# A minibinder against an ester cyclase from Pseudonocardiaceae

The starting design was an 84-residue minibinder that lay with a strand and two helices against a loop-rich surface of its target, an ester cyclase from Pseudonocardiaceae.

Target sequence: MTGAQLVKHITEKVVNQGDLSIVYDLFASDYVAHKTGMSLPRGPEAFKMSVRQWRDAFPDYRVVIEDVFESGDLVTSRYVAEGTHLGALMGIPPSEKGFKITGTEVHRVADGKVAESWLADDIPRLLSDLGILAPVNTRPGQWT

Starting binder: MSSKLKYRFILVDKETGEAYQMDVSAESLAKFLGVDPEELVRKFDEAAKEGDNSPVNLLIEFNNALTGFIGKEFELYVNFKPLN

This is the structural model for those sequences.
Amino acid sequence: MTGAQLVKHITEKVVNQGDLSIVYDLFASDYVAHKTGMSLPRGPEAFKMSVRQWRDAFPDYRVVIEDVFESGDLVTSRYVAEGTHLGALMGIPPSEKGFKITGTEVHRVADGKVAESWLADDIPRLLSDLGILAPVNTRPGQWT
Amino acid sequence: MSSKLKYRFILVDKETGEAYQMDVSAESLAKFLGVDPEELVRKFDEAAKEGDNSPVNLLIEFNNALTGFIGKEFELYVNFKPLN
């Protein structure tokens, strides 16, 4: 299985179908994901929990990979994701609104497993689509 | 009874300067932070009246969780006086 095939397989089985039984086979034991220079909780178990929580909030969550590029041990995917806010999200009750966002991920593959990921998804747009977050002409000094 | 007090947060993206508004009920915020909603409301009310910074630890915790979830660093601003 190539790195590109591995990323597509994970996307379809784990993310789109919620099959968490294969996560330990496909992710390194020291797996880490990063967002904007931060590290998310490490390891396959933390990843499983995040997928479960995400799918609880968005049971119809679906990712469509539009492009996949492989160079050495790095795999880059570009995707569109959508879902409907039907469960609690970070304690926020479901709005029943839908979202559609784009995202990019880079994965480092080692020994046939995903070892490290860099995530760039448009969560601000997701929250805006759900009516949770709204852009403003803010004056920060007015809020204390 | 009015089911939920709401607090207004302003999130300013540290990289771009883009600003966002998020209105969060006391119940949702307390659930997110794992604290008692009545205690949260009391602490925020005290901060609103006296300019007291007693909820600073809660705001730091909330900002860290938002940063991790959204994947962006924000300056977080809150009006401790609820909207309703």
């Amino acid at each position: 299985m190539t790195g590109a095939q591995l990323v597509k397989h994970i996307t379809e089985k784990v993310v789109n179908q919620g099959d968490l039984s294969i996560v330990y086979d496909l992710f390194a034991s020291d797996y880490v994901a990063h967002k904007t220079g931060m590290s998310l909780p490490r390891g396959p178990e933390a990843f499983k929990m995040s997928v479960r929580q995400w799918r609880d909030a968005f049971p119809d969550y679906r990712v469509v990979i539009e492009d996949v590029f492989e160079s050495g041990d790095l795999v880059t995917s570009r995707y569109v994701a959508e879902g409907t806010h039907l469960g609690a999200l970070m304690g926020i009750p479901p709005s029943e609104k839908g979202f559609k966002i784009t995202g990019t991920e880079v994965h480092r593959v080692a020994d046939g497993k995903v070892a490290e990921s860099w995530l760039a998804d448009d969560i601000p747009r997701l929250l805006s689509d759900l009516g949770i977050l709204a852009p403003v002409n803010t004056r920060p000094g007015q809020w204390t | 009874m009015s089911s939920k007090l709401k607090y207004r947060f302003i999130l300013v993206d540290k990289e771009t300067g883009e600003a966002y508004q998020m209105d969060v009920s006391a119940e949702s915020l307390a659930k997110f932070l794992g604290v008692d909603p009545e205690e949260l409301v009391r602490k925020f009310d005290e901060a609103a009246k006296e300019g007291d910074n007693s909820p600073v630890n809660l705001l730091i915790e909330f900002n860290n969780a938002l940063t991790g979830f959204i994947g962006k660093e924000f300056e977080l601003y809150v009006n401790f006086k609820p909207l309703n």

Strand 2 of the binder ran alongside a loop near the target's C-terminus, with backbone hydrogen bonds from A19 to target V136 and from Q21 to target A134. Binder Y20 and M22 lay against target L133 and its neighbours. On helix 1, S28 hydrogen-bonded to the backbone of target G91, and F32 rested on target M90. From helix 3, F69 reached in among target W54, L89, M90, I123 and L127, while I70 covered target I123, P124 and L127.

All structures and binding effects here come from computed models of the complex, not from measurements. Each variant was built on the best design so far, called the template.

## Helix 3 and the surrounding interface

The first variant combined D23L in strand 2, F32I in helix 1, F69M in helix 3 and F80I in a loop, and it ranked lower than the starting design. The binder could no longer be placed reliably, so there were no new contacts to inspect. D23 had only grazed target I132, and F80 had no consistent partner, but both F32 and F69 had met target M90, with F69 also engaging the hydrophobic residues around it. Losing those rings is a plausible cause, although the four edits cannot be separated. The starting design remained the template.

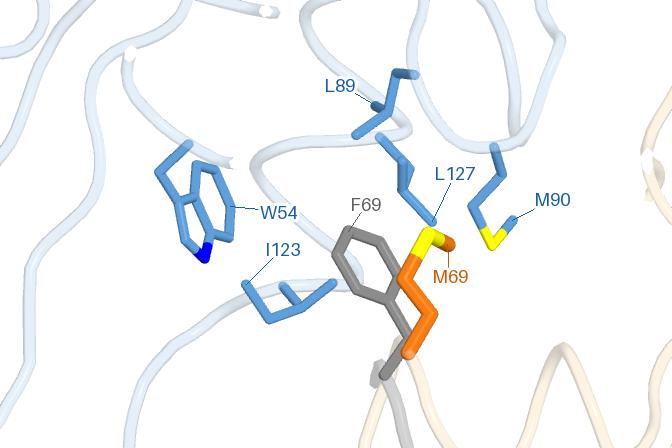
Binder edit F69M with target W54, L89, M90, I123 and L127, showing the old side chain in gray, the new one in orange and the target's residues in blue. Dashes in these pictures mark polar contacts in a single prediction; some don't hold up in repeat predictions, and the text doesn't count them.

With G68N, in helix 3, the modelled interface improved, and this variant became the template. The glycine had brushed target K35, M38 and L40, and the asparagine made equally faint contact with M38 and L40, so the contacts do not explain the gain. Glycine leaves a backbone unusually flexible, and adding a side chain may have steadied the turn leading into binder F69 and I70.

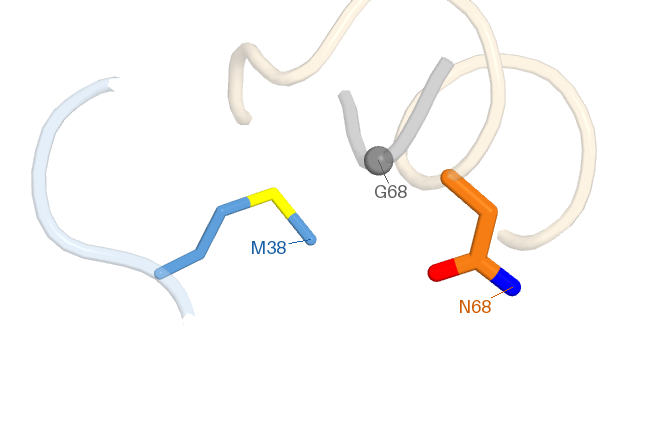
Binder edit G68N beside target M38.

## Strand 2 and the loop before it

Y20W, in strand 2, made predicted binding stronger and was carried forward. In the template, the tyrosine lay against target P124, L133 and A134. Tryptophan kept those partners and extended to target P135. Proline rings offer good stacking surfaces for aromatic side chains, and the broader indole probably covered this nonpolar patch more fully. Elsewhere, binder A19 picked up target W143, and binder F69 reached target Q53.

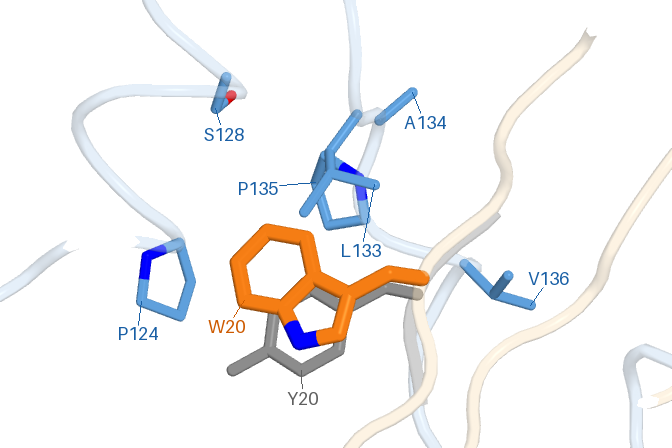
Binder edit Y20W with target P124, L133, A134, P135 and V136.

Computed binding went up with E15H, in the loop preceding strand 2, and the edit joined the template. The glutamate had skimmed target T36, while the histidine found no lasting partner, although binder Q21 gained a contact with target V136. Removing a negative charge or altering the loop's preferred shape might have helped, but the local contacts give no clear reason.

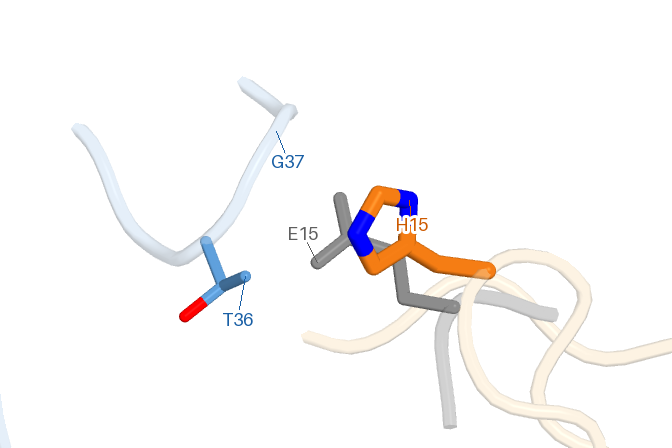
Binder edit E15H near target T36 and G37.

## Helices 1 and 3

S28E, in helix 1, ranked far lower than the template. The serine's hydrogen bond to the backbone of target G91 disappeared, and the glutamate lay against target P93 instead. The effects reached helix 3, where binder L66 lost target M90 and binder T67 lost target M38, which binder N68 now touched. A long, charged side chain seems to have fitted poorly against this largely nonpolar target loop, perhaps shifting the binder's seating.

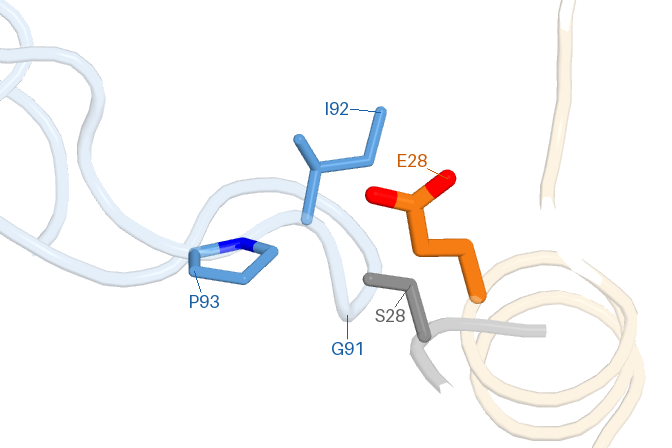
Binder edit S28E with target G91, I92 and P93.

N68V, in helix 3, left predicted binding about the same, and the template kept its asparagine. By this stage N68 rested against target P41, and valine did likewise, while binder Q21 lost its contact with target V136. Since a polar and a nonpolar side chain served about equally, the earlier gain here probably owed more to replacing glycine than to the amide itself.

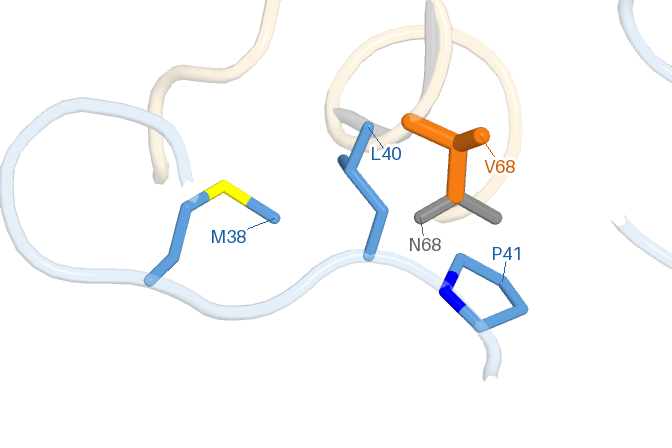
Binder edit N68V with target M38, L40 and P41.

Two residues along the helix, I70Y caused the modelled interface to deteriorate sharply. Isoleucine had fitted against target I123, P124 and L127, whereas the tyrosine variant had no dependable binding orientation. The likeliest reading is that a long, rigid ring with a polar tip could not be accommodated where a compact aliphatic group had been.

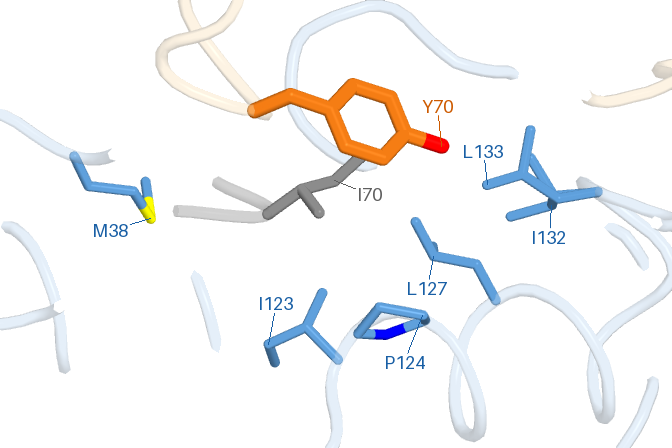
Binder edit I70Y with target M38, I123, P124, L127, I132 and L133.

I70K, at the same position, made predicted binding much weaker. Again the prediction failed to settle on an arrangement for the complex. Lysine would bring a charge to the nonpolar surface of target I123, P124 and L127, and taking a charge out of water is costly. Together, the two variants suggested that this site needed both modest size and hydrophobic character. The template retained I70.

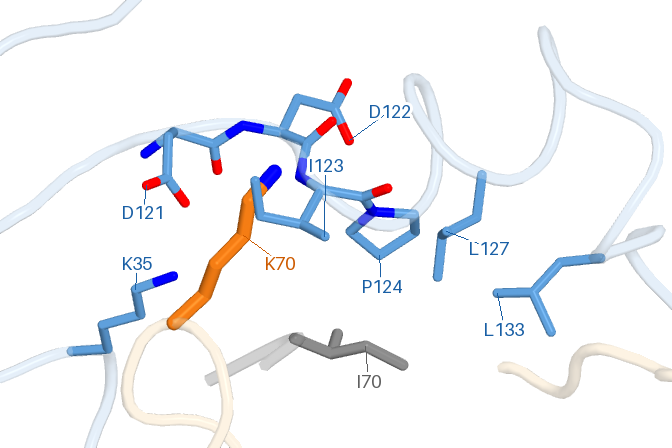
Binder edit I70K, laid onto the template's pose, with target K35, D122, I123, P124 and L127.

Back in helix 1, S28T ranked lower and was not kept. Threonine leaned on target I92 and did not reproduce the serine's hydrogen bond to target G91, and binder Q21 lost touch with target V136. Threonine still has a hydroxyl, so its extra methyl may have favored a different orientation, at some cost in this template. The penalty was smaller than with glutamate.

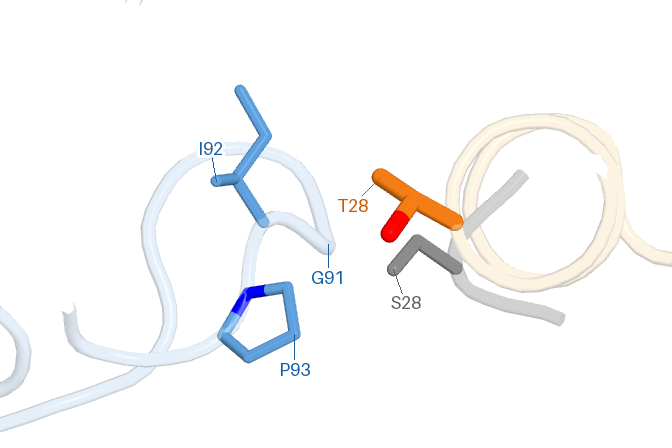
Binder edit S28T with target G91, I92 and P93.

## The backbone pairing of strand 2

Q21M, in strand 2, left computed binding essentially unchanged, so glutamine stayed. Methionine preserved the backbone hydrogen bond to target A134 but gave up the glutamine's contact with target V136. This position appeared to contribute mainly through its main chain, which either residue could supply.

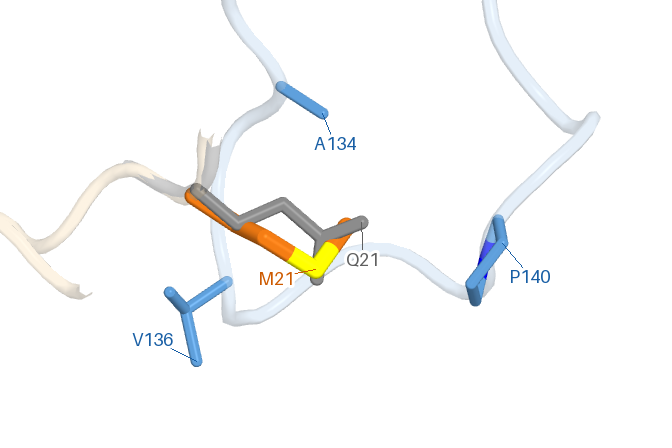
Binder edit Q21M with target A134, V136 and P140.

## The end of helix 3 and the following loop

With F69V, in helix 3, computed binding went down steeply. The phenylalanine had spanned a hydrophobic pocket formed by target W54, L89, M90, I123 and L127, and valine reached only M90. Valine is also nonpolar, so the loss pointed to size and shape: a short side chain presumably left most of the pocket unfilled.

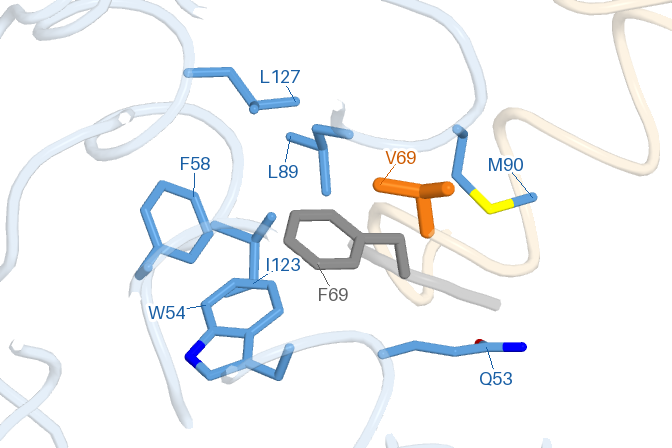
Binder edit F69V with target W54, F58, L89, M90, I123 and L127.

A variant carrying N68D and F69Y in helix 3, together with K72E and E73Q in the following loop, ranked far lower. In the template, N68 had touched target P41, F69 had occupied the pocket, K72 had lain along target P124 and E73 had met target M38. The variant's position on the target was too uncertain to show what replaced these contacts. A hydroxyl in the hydrophobic pocket could have been responsible, as could the new acidic groups on either side, but no single edit can be blamed.

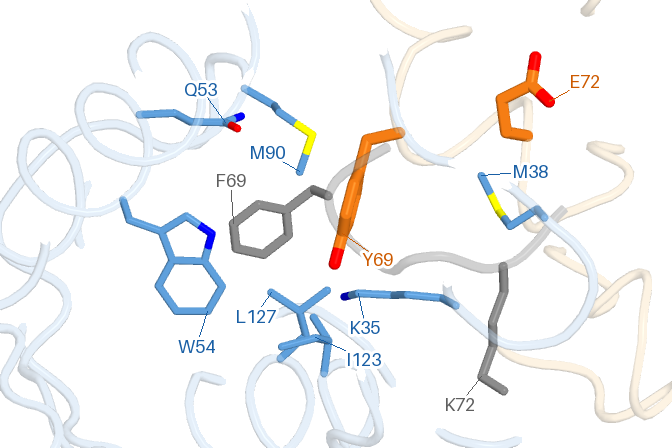
Binder edits F69Y and K72E, laid onto the template's pose, with target K35, M38, W54, M90, I123 and L127.

F69I on its own gave much weaker predicted binding, and the template again stood. Like valine, isoleucine held on to target M90 but lost target W54, L89, I123 and L127. One more carbon did not restore the reach of phenylalanine, which supported the idea that the pocket suited a long, flat ring better than a side chain branching close to the backbone.

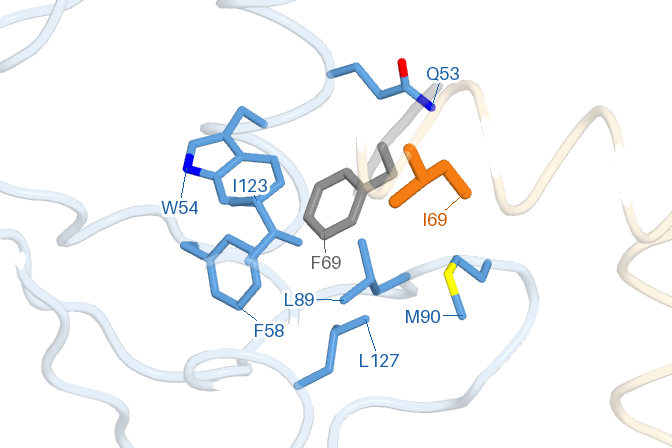
Binder edit F69I with target W54, F58, L89, M90, I123 and L127.

The next variant combined I70V in helix 3 with the loop edits N53T, K72R and E73P, and the modelled interface improved. All four edits entered the template. Valine kept target I123 and P124, let go of L127 and gained a hydrogen bond from its backbone to target K35. Arginine lay on target P124 as lysine had, and proline added target G37 to the glutamate's contact with M38. Binder residue 53 had no stable target contact before or after. Meanwhile binder H15 settled against target T36 and G37, and binder Q21 lost target V136.

A smaller aliphatic residue followed by a proline-stiffened loop may have let this edge of the binder sit closer to the target's K35 to M38 segment. The gain belongs to the combination, since none of these edits was tried alone.

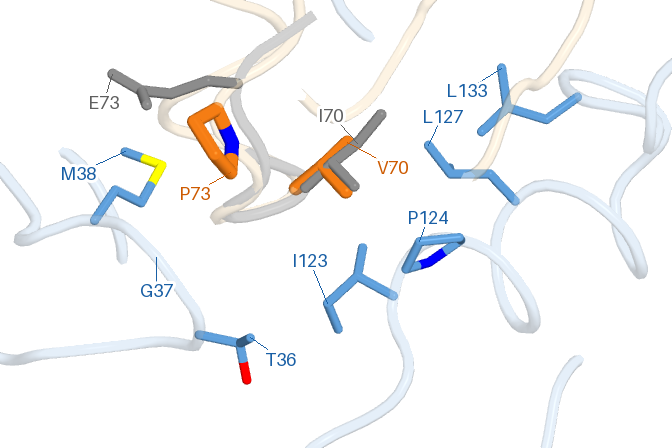
Binder edits I70V and E73P with target T36, G37, M38, I123, P124 and L127.

## Helix 1 and the target's G91 loop

S28T was tried again on the new template, and this time it ranked about the same. The hydrogen bond to target G91 was lost as before, but threonine now lay against both G91 and I92 of the target. That added contact may have offset the loss. The hydrogen bond was evidently not indispensable, and the cost of this edit seemed to depend on the rest of the binder. Serine stayed in the template.

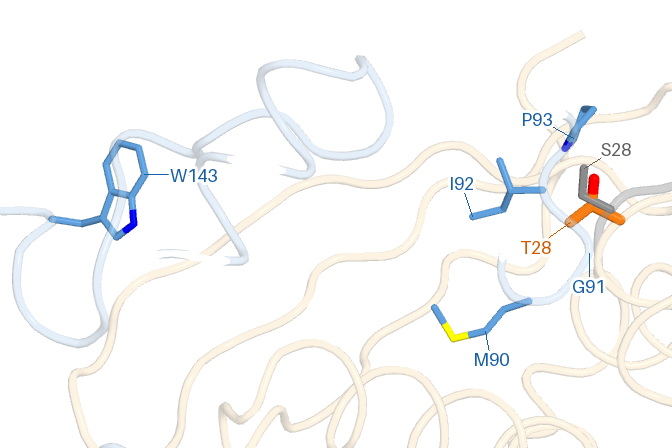
Binder edit S28T with target M90, G91, I92 and P93.

One turn along the helix, F32L made predicted binding weaker and was dropped. Leucine still touched target M90, as phenylalanine had, but binder A65 lost its own contact with that methionine. Aromatic rings associate favorably with methionine, and the larger ring may also have helped hold binder helices 1 and 3 together around it.

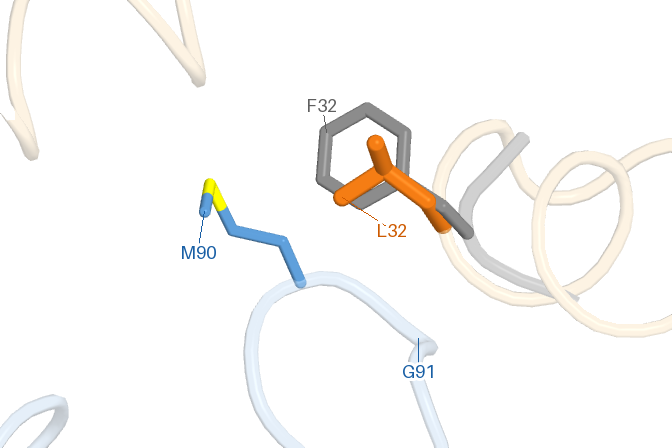
Binder edit F32L beside target M90 and G91.

## The strands and the turn after helix 3

When K6N and R8I in strand 1 were combined with D23W in strand 2 and G71Q just after helix 3, the modelled interface deteriorated greatly. Binder positions 6, 8 and 23 had no persistent target contacts in either design. G71 had lightly touched target K35, T36, M38 and L40, whereas glutamine pressed against K35 and L40 and hydrogen-bonded to target S50. Binder Q21 also regained target V136.

Helix 3, however, lost the contacts of T67 with target M38, N68 with target P41 and F69 with target I123. The glutamine may have wedged the helix away while making its own contacts, though the strand edits could also have disturbed the binder's fold. None of the four was kept.

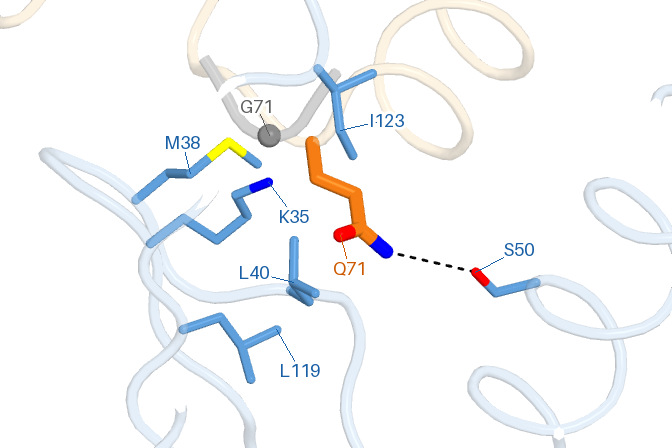
Binder edit G71Q with target K35, M38, L40, S50 and I123.

## The whole interface

The best design carried E15H, Y20W, N53T, G68N, I70V, K72R and E73P. It ranked far higher than the starting design, and its interface was predicted with confidence.

Final binder: MSSKLKYRFILVDKHTGEAWQMDVSAESLAKFLGVDPEELVRKFDEAAKEGDTSPVNLLIEFNNALTNFVGRPFELYVNFKPLN

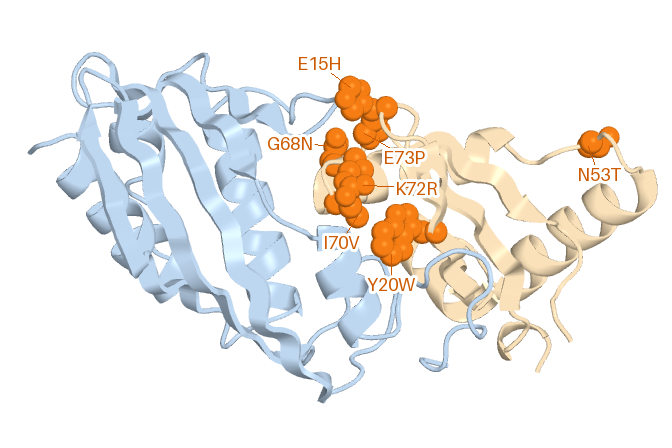
The whole final complex, with the target in pale blue, the binder in pale orange and the side chains that differ from the start as orange spheres.

The predictions favored a binder with closely fitted hydrophobic side chains at the end of helix 3: phenylalanine at 69 for the pocket around target W54, and a compact aliphatic residue at 70 against target I123 and P124. Around these, they preferred tryptophan at binder position 20, against the target's prolines, and phenylalanine at 32, on target M90. Strand 2 supplied backbone hydrogen bonds to target A134 and V136, with glutamine or methionine serving equally at binder position 21.

At the binder's edges, the models favored serine at 28, with threonine tolerated in only one setting, and asparagine or valine over glycine at 68. They also favored histidine at 15, and V70, R72 and P73 as part of a combination that included T53. The changes to avoid were short branched residues at 69, a bulky ring or a charge at 70, glutamate at 28 and leucine at 32. On less direct evidence, glycine was the safer choice at 71, where a variant that gained contacts locally lost others along helix 3.